Scientist: The target is the mercuric resistance operon regulatory protein: MTGMTIAGLAREGDVGVETIRYYQRRGLLDTPDRPINSGSGGGIRRYGPEDVRRLRFIRSAQGAGFTLEQIGELLALDATDDRARARELASERITVLDAKIEELERVRASLRHLAHECGNGSAGPCPILAAFDHA

The starting antibody Fv is: VH: EVQLVQSGAEVKKPGSSVKVSCKASGYTFSYSAISWVRQAPGQGLEWMGVIAPGYDSTNYAQKFQGRVTITADESTSTAYMELSSLRSEDTAVYYCARYKQYFPRNLDYWGQGTLVTVSS VL: NFMLTQPHSVSESPGKTVTISCTRSSGSFGKNPAQWYQQRPGSAPTTVIYENNQRPSGVPDRFSGSIDSSSNSASLTISGLKTEDEADYYCQSHDSSTSSLVFGGGTKLTVL

Folding the sequences together gives this model.
């Protein structure tokens, strides 16, 4: 017997079965035919190594902040080797990530300053706690 | 459940063009590529090109570059292959097939084929 | 680019085992796996092996695939031959340099 069950695929991709079915409904993962033969009524769908690789790709791309629509486009672009469009999608994500990094760097600098002020302590509220009390 | 249904046979004269359709059902059309493969009588399979529907992305075999145009209409889930400047050696059965885009790169479901005969 | 070379024909008796070879002129099946298609007369091809050795659902387990890196070849093995196995068989692999599909010339299997 070759291939794995949907539960096996879920384990390999570290997701729930419901997530796999959601990706299938969205057309991001294939839904293999059941193996129908006379001896084993209603066979169990089997998944191969290409399904594991695709599932891991989808998860990794979601982690980078791509939408499922963009992930679908990236998968389709692989078939046509459309590197120019793939680079455009990546560049758009890089721009967003660069902006977030800059924001995080500003937050880190502010916290370092507040931590220094709190360490020079006097009576009264710690500046760190005061900085997040905006109400 | 996946089905690819192609348009009927055609007889064409040399120098003309042919446009074959391939209607897909049973899956999300825009997330899988469609390849076109032809087979001359008594001959083997020859890959022509691929389209990623909904993304206006194509790749053509070098042999057919400049003569083949592959398009798709997402609203009807239909891919098209147009071959221009037809010659007698273009007589073949033309297949569409669903191209599995991410490992492996195989054609997992095929249309029934469309015979195109080019004769004077 | 590269070529996939298959024998033009093979034959064997019902119940026996046949192996169809597919030799790759460059590159490897480790990087670009072999697919095998069966085409019965008058019909469209169907996949019997993908990713070197995987069977689609519905393909009998008497169909198997393998690769041999030393000879740079893929093999389709059909055991327990049946008359319905009489068909043309094509190997196929991907050309990463052009993102194109390459087919072998095909092998006619006759079951005598």
């Amino acid at each position: 017997m070759t291939g794995m069950t949907i539960a096996g695929l879920a384990r390999e991709g570290d997701v729930g079965v419901e997530t796999i079915r959601y990706y299938q409904r969205r057309g991001l993962l294939d839904t293999p035919d059941r193996p129908i033969n006379s001896g084993s009524g209603g066979g169990i769908r089997r998944y191969g190594p290409e399904d594991v690789r695709r599932l891991r790709f989808i998860r990794s791309a979601q982690g980078a902040g791509f939408t499922l629509e963009q992930i679908g486009e990236l998968l389709a672009l692989d078939a046509t080797d459309d590197r120019a469009r793939a680079r455009e999608l990546a560049s758009e994500r890089i721009t967003v990530l660069d902006a977030k990094i800059e924001e995080l760097e500003r937050v880190r600098a502010s916290l370092r300053h507040l931590a220094h002020e709190c360490g020079n302590g006097s009576a009264g509220p710690c500046p760190i706690l005061a900085a997040f009390d905006h109400a | 459940e996946v089905q690819l249904v192609q348009s009927g046979a055609e007889v064409k004269k040399p120098g003309s063009s042919v446009k074959v359709s391939c209607k897909a059902s049973g899956y999300t059309f825009s997330y899988s590529a469609i390849s076109w493969v032809r087979q001359a009588p008594g001959q083997g399979l020859e890959w022509m090109g691929v389209i990623a529907p909904g993304y206006d992305s194509t790749n053509y075999a070098q042999k057919f570059q400049g003569r083949v145009t592959i398009t798709a209409d997402e609203s009807t889930s239909t891919a098209y292959m147009e071959l221009s400047s037809l010659r007698s050696e273009d007589t073949a059965v033309y297949y569409c097939a669903r191209y599995k885009q991410y490992f492996p790169r195989n054609l997992d479901y095929w249309g029934q084929g469309t015979l195109v005969t080019v004769s004077s | 680019n590269f070529m996939l070379t298959q024998p033009h024909s093979v034959s064997e008796s019902p119940g026996k085992t046949v192996t169809i070879s597919c030799t790759r002129s460059s590159g490897s099946f480790g990087k670009n796996p072999a697919q095998w298609y069966q085409q019965r007369p008058g019909s469209a091809p169907t996949t019997v092996i993908y990713e070197n050795n995987q069977r689609p659902s519905g393909v009998p387990d008497r169909f198997s695939g393998s690769i041999d890196s030393s000879s740079n070849s893929a093999s389709l093995t059909i055991s327990g031959l049946k008359t319905e196995d009489e068909a043309d068989y094509y190997c196929q692999s991907h050309d990463s340099s052009t993102s194109s599909l390459v087919f072998g010339g095909g092998t006619k299997l006759t079951v005598l």

Colleague: All the structures and binding outcomes here are predictions, with no experimental measurements behind them.

Scientist: Numbering each chain sequentially, imagine a version that differs only by light Arg55→Tyr. How would its predicted affinity compare?

Colleague: Predicted affinity is roughly unchanged, so the starting design remains the incumbent, our best so far. Neither side chain keeps a lasting contact with the target from this CDR-L2 position. Elsewhere, heavy Ser57 lets go of target Asp82 and heavy Gln101 of target Ala79, at no evident cost.

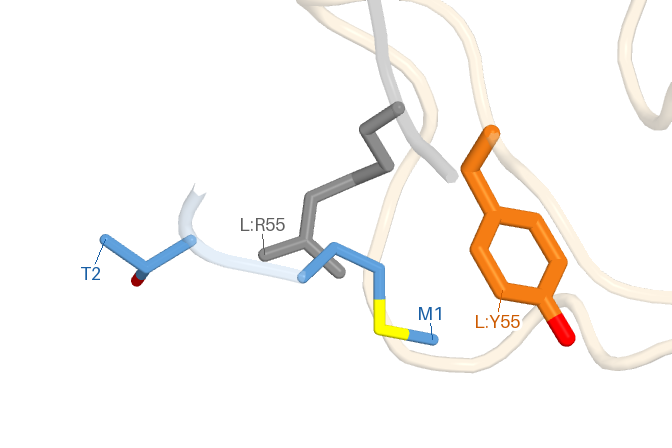
Light Arg55→Tyr near target Met1 and Thr2, with the old side chain gray, the new one orange and target residues blue. In every panel, a dashed line is a polar contact in that particular model; the text counts only contacts that most of the models share.

Scientist: Is heavy Arg98→Lys predicted to bind less well than the incumbent?

Colleague: No, better binding is predicted, and this mutant becomes the incumbent. The arginine, at the base of CDR-H3, forms a salt bridge with target Asp30, whereas the lysine has no consistent partner. Heavy Tyr31 also loses target Arg26, and heavy Gln101 loses target Leu75 and Ala76. In exchange, heavy Ser30 and Tyr31 reach target Glu73, the serine with a hydrogen bond. Giving up the salt bridge may let CDR-H1 settle more favorably.

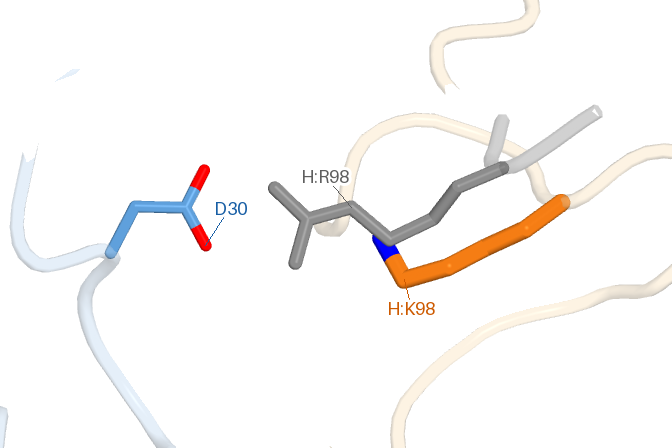
Heavy Arg98→Lys with target Asp30.

Scientist: Would heavy Tyr102→Ile/Arg105→Leu be a step backward?

Colleague: Yes, predicted binding worsens greatly, and the incumbent stays. In its CDR-H3, Tyr102 rests against target Arg54 and Leu75, while Arg105 pairs with target Asp78. The mutant cannot be placed reliably, so its contacts are unknown. Two aliphatic replacements remove both an aromatic ring and a complementary charge, and either loss could matter.

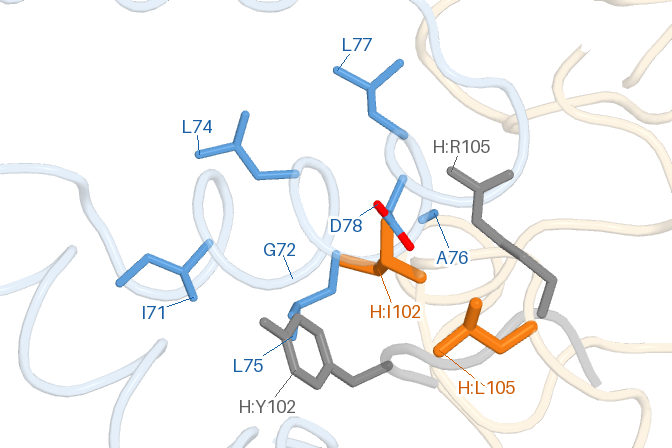
Heavy Tyr102→Ile/Arg105→Leu laid onto the incumbent's pose, beside target Ile71, Gly72 and Leu74 through Asp78.

Scientist: Does heavy Tyr31→Ser/light Gln54→Met outperform the incumbent?

Colleague: No, they are predicted to perform alike, so neither mutation is kept. Heavy Tyr31, in CDR-H1, lies against target Gly27, Leu28, Glu69, Gly72 and Glu73, and serine holds none of these. In CDR-L2, methionine reaches target Met1, Gly48 and Pro49, where glutamine has no stable contact. The binder also shifts, bringing heavy Tyr55 and Tyr102 onto target Ala76 while separating heavy Ser30 from target Glu73. The gains may offset the losses.

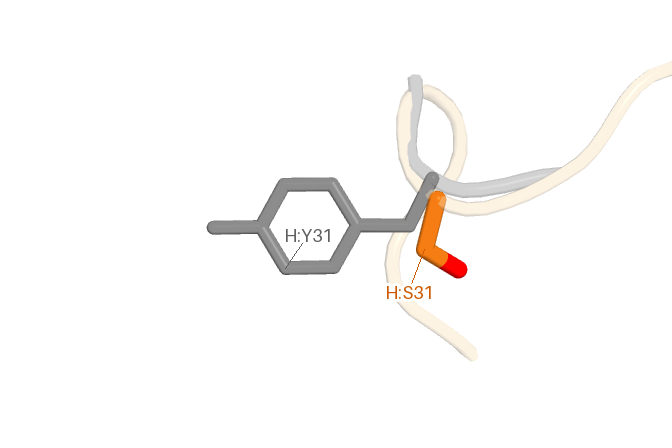
Heavy Tyr31→Ser, with the old binder laid onto the new pose and no target residue near enough to draw.

Scientist: Judge heavy Tyr102→Arg: does modelled binding drop?

Colleague: No, it holds steady in the prediction, and the incumbent stands. The tyrosine's contacts with target Arg54 and Leu75 give way to a salt bridge with target Asp51 and a backbone hydrogen bond to target Asp30. Heavy Tyr31 also loses target Gly27. Arginine suits those acidic neighbors, but the trade appears to be even.

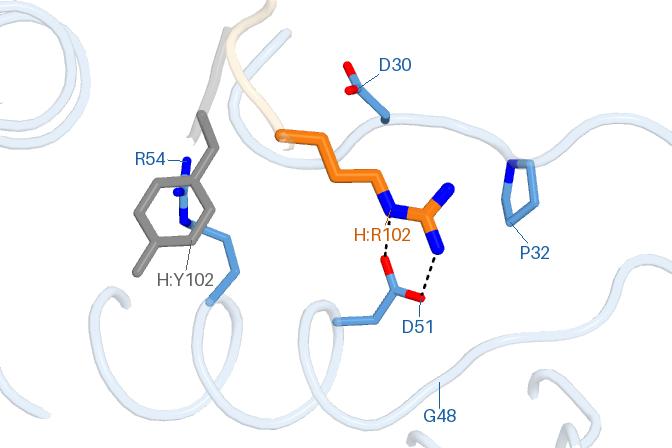
Heavy Tyr102→Arg near target Asp30, Asp51 and Arg54, with the old binder laid onto the new pose.

Scientist: Is light Ser57→Thr expected to be a stronger or weaker binder?

Colleague: Neither, it is computed to be on par, so serine stays. Both residues touch target Asp33 from CDR-L2, and threonine's extra methyl group finds no new partner.

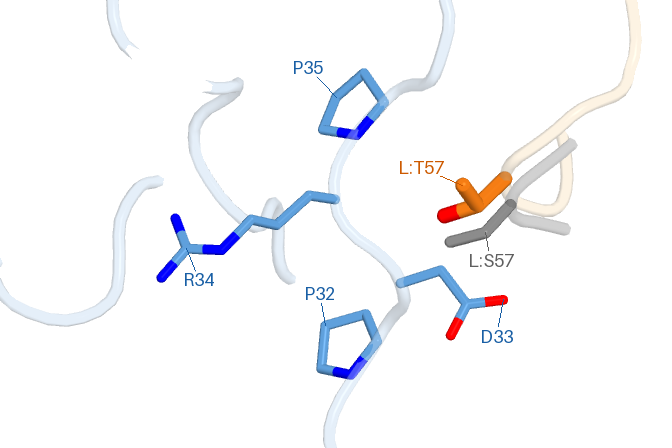
Light Ser57→Thr beside target Pro32, Asp33, Arg34 and Pro35.

Scientist: Suppose the only change is heavy Tyr55→Phe/Phe103→Gly. How does computed affinity compare?

Colleague: Predicted affinity is higher, and both mutations join heavy Lys98 in the incumbent. In CDR-H2, phenylalanine meets the same target residues as tyrosine: Glu73, Leu77, Arg85 and Leu89. In CDR-H3, Phe103 only grazes target Glu50, Arg53 and Asp78, and glycine just brushes that aspartate. Dropping a hydroxyl may suit the leucine patch, or shedding an underused ring may ease CDR-H3, but the contacts don't settle which mutation helps.

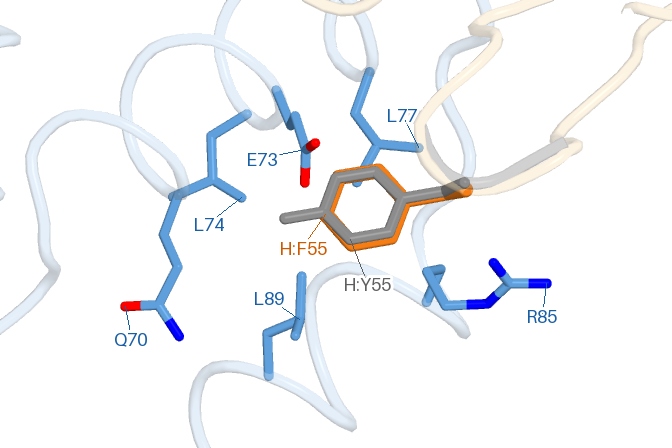
Heavy Tyr55→Phe among target Glu73, Leu74, Leu77, Arg85 and Leu89.

Scientist: Is heavy Arg105→Lys expected to bind less well?

Colleague: No, comparable binding is expected, and arginine is retained. Both residues lie against target Asp78 and Ala79 and form a salt bridge with the aspartate. Lysine loses a hydrogen bond to the backbone of target Asp78 but adds a salt bridge with target Asp81. Either positive side chain seems to suit this acidic stretch.

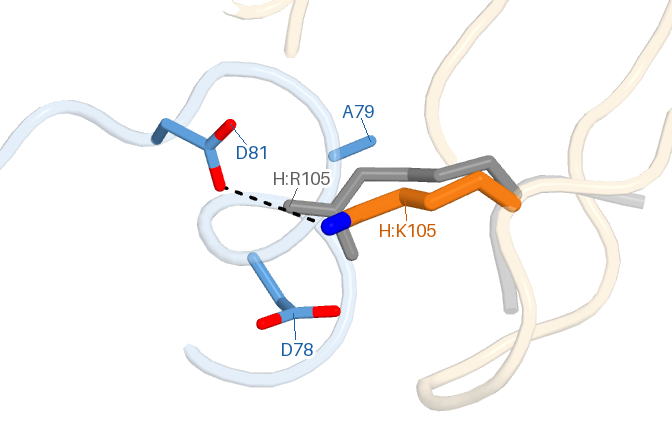
Heavy Arg105→Lys with target Asp78, Ala79 and Asp81.

Scientist: Would heavy Tyr31→Asn set the binder back?

Colleague: Yes, modelled binding worsens sharply, so tyrosine stays. Asparagine hydrogen-bonds to the backbone of target Gly27 and touches Gly72, but lacks the ring's reach to target Leu28, Glu69 and Glu73. Neighboring heavy Ser30 also loses its hold on target Glu73. The new hydrogen bond apparently cannot replace so broad a contact.

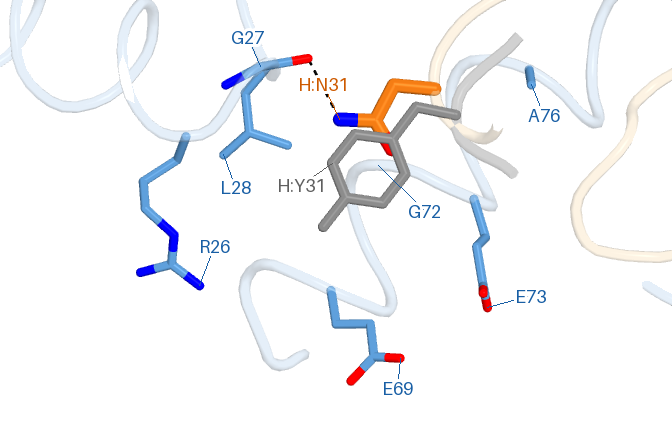
Heavy Tyr31→Asn near target Gly27, Leu28, Glu69, Gly72 and Glu73.

Scientist: Does heavy Lys100→Tyr/Gln101→Asn beat the incumbent?

Colleague: No, their predicted binding is alike, and the pair is set aside. In the incumbent's CDR-H3, Lys100 skims target Asp30 and Arg54, and Gln101 skims that same arginine. The new tyrosine contacts target Asp30, Glu50 and Arg54 and hydrogen-bonds to Asp51. The asparagine meets target Leu75 and Ala76, with its backbone bonding to target Arg54. The contacts don't explain why this fuller interface brings no gain.

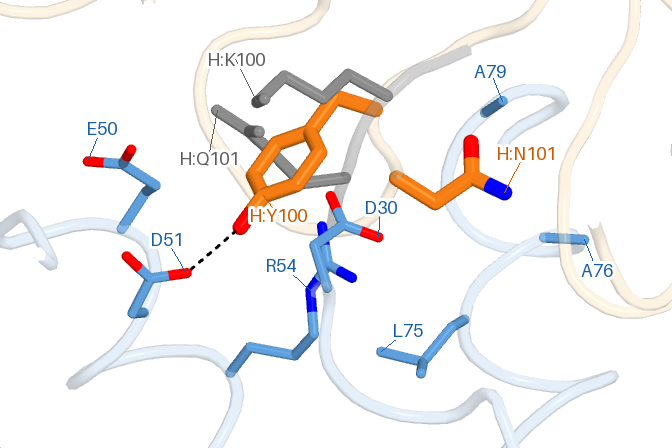
Heavy Lys100→Tyr/Gln101→Asn with target Asp30, Glu50, Asp51, Arg54, Leu75 and Ala76.

Scientist: Take heavy Phe55→Trp/Arg105→Asn: does modelled binding fall?

Colleague: Yes, it is predicted to fall steeply, leaving the incumbent in place. Tryptophan keeps contact with target Glu73, Leu77 and Leu89 and adds backbone-mediated hydrogen bonds with target Glu73 and Arg85. The short, neutral asparagine loses the arginine's grip on target Asp78 and Ala79. That missing salt bridge is a plausible cause, though the bulkier tryptophan could also contribute.

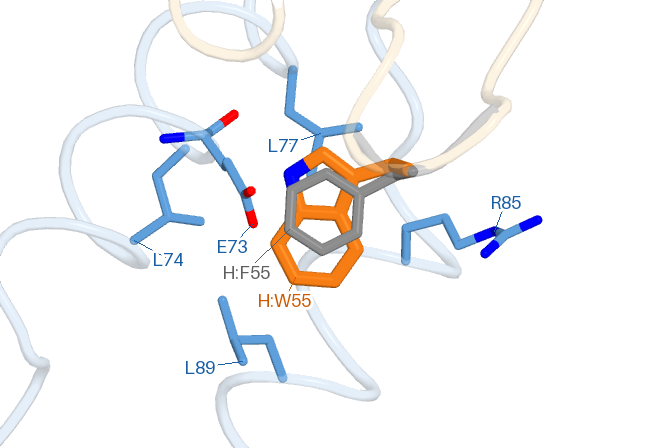
Heavy Phe55→Trp among target Glu73, Leu74, Leu77, Arg85 and Leu89.

Scientist: Is heavy Gln101→Gly computed to be stronger or weaker than the incumbent?

Colleague: Stronger, by prediction, and it takes over as incumbent. Glutamine and glycine both make only glancing contact with target Arg54, so the gains appear elsewhere. Heavy Lys100 forms a salt bridge with target Glu50, heavy Pro104 meets target Arg53, and light Gln54 meets target Pro49. Glycine's small size and backbone freedom may let CDR-H3 position its other residues better.

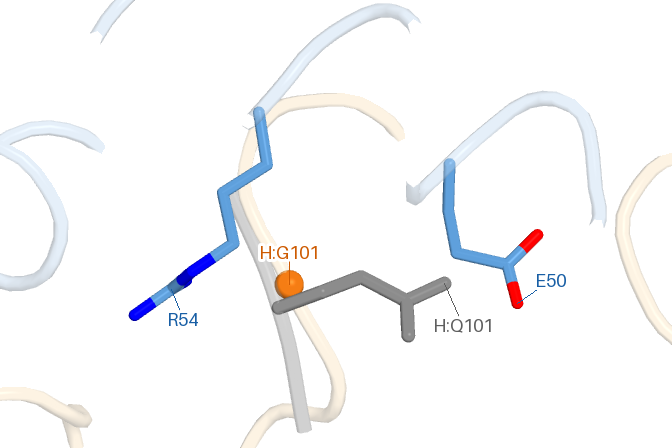
Heavy Gln101→Gly near target Glu50 and Arg54.

Scientist: Picture that design with heavy Tyr31→Ser/Lys100→Arg. Where does its computed affinity land?

Colleague: Far lower in the prediction, so neither mutation is carried forward. Arginine preserves the lysine's salt bridge with target Glu50. Serine touches target Gly72 and makes hydrogen bonds with target Gly27 and Arg54, but gives up the tyrosine's contacts with target Leu28, Glu69 and Glu73. The lost ring is the likelier cause, although neither mutation is seen alone.

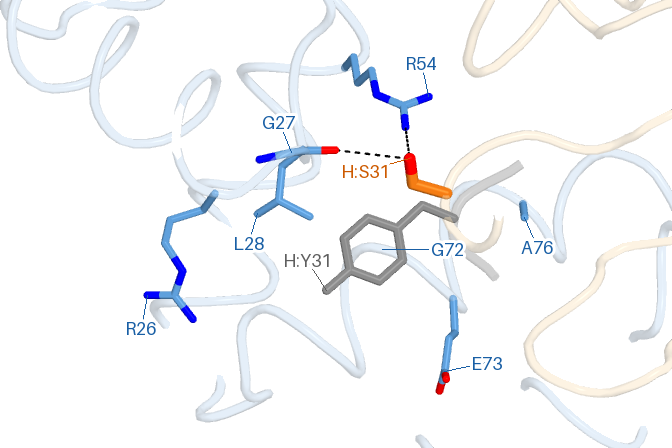
Heavy Tyr31→Ser with target Gly27, Leu28, Arg54, Gly72 and Glu73.

Scientist: Is heavy Tyr31→Ser/Ala52→Val expected to bind more poorly?

Colleague: Yes, it is predicted to bind much more weakly, and the incumbent holds. Heavy Ala52, in CDR-H2, sits against target Ala76 and Leu77. A branched valine might crowd that helix just as serine removes the broad contact of heavy Tyr31. This is conjecture, because the mutant has no trustworthy bound structure.

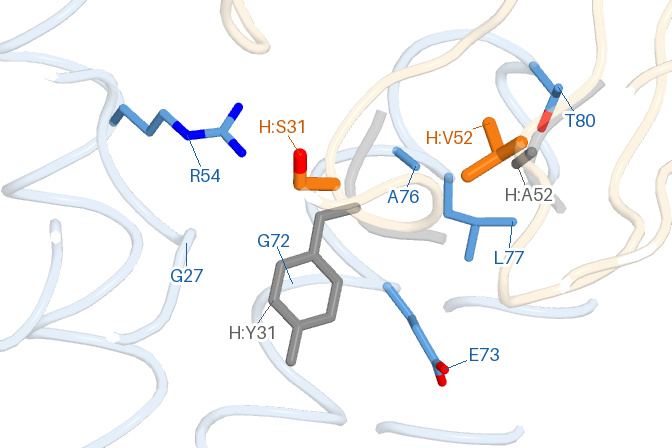
Heavy Tyr31→Ser/Ala52→Val laid onto the incumbent's pose, near target Gly27, Gly72, Glu73, Ala76 and Leu77.

Scientist: Is heavy Tyr31→Asn a step backward now that heavy Gly101 is present?

Colleague: Yes, predicted binding worsens, though by a smaller margin than before, and tyrosine is kept. Asparagine again bonds to the backbone of target Gly27 and touches Gly72 while missing target Leu28, Glu69 and Glu73. Heavy Ser30 loses that last glutamate too. Light Ser57 gains a hydrogen bond to the backbone of target Asp33, which may soften the loss.

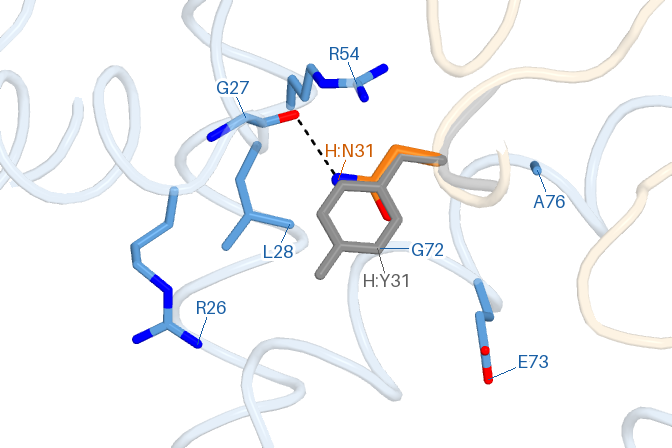
Heavy Tyr31→Asn beside target Gly27, Leu28, Arg54, Gly72 and Glu73.

Scientist: Which design comes out best overall?

Colleague: The one carrying heavy Tyr55→Phe/Arg98→Lys/Gln101→Gly/Phe103→Gly, with the light chain unchanged. It is predicted to bind far better than the start, and its interface is modelled with confidence. Its sequence is: VH: EVQLVQSGAEVKKPGSSVKVSCKASGYTFSYSAISWVRQAPGQGLEWMGVIAPGFDSTNYAQKFQGRVTITADESTSTAYMELSSLRSEDTAVYYCAKYKGYGPRNLDYWGQGTLVTVSS VL: NFMLTQPHSVSESPGKTVTISCTRSSGSFGKNPAQWYQQRPGSAPTTVIYENNQRPSGVPDRFSGSIDSSSNSASLTISGLKTEDEADYYCQSHDSSTSSLVFGGGTKLTVL

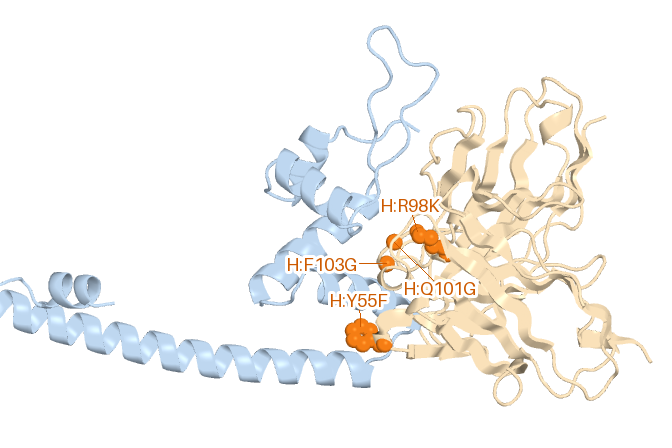
The final complex, with the target pale blue, the binder pale orange and side chains that differ from the start as orange spheres.

Scientist: So what does this target want from a binder?

Colleague: The predictions favor aromatic rings against the helix around target Glu73: tyrosine at heavy 31, spanning target Gly27 and Gly72, and phenylalanine at heavy 55, beside target Leu77 and Leu89. Nearby, the best design keeps a small alanine at heavy 52 and hydrogen bonds from heavy Ser57 to target Thr80 and Asp82.

They also favor matched charges, with arginine or lysine at heavy 105 facing target Asp78, heavy Lys100 facing target Glu50, and light Glu51 facing target Arg53. Not every salt bridge is worth keeping, since lysine without one is preferred at heavy 98. Heavy 102 accepts tyrosine or arginine. Where CDR-H3 side chains only graze the target, glycine does well, alone at heavy 101 and together with Phe55 at heavy 103.

Avoid small polar residues at heavy 31, which break even only alongside light Met54 and a shifted pose. Be wary of neutral residues at heavy 105, since both double mutants that remove its charge are predicted to bind far more weakly.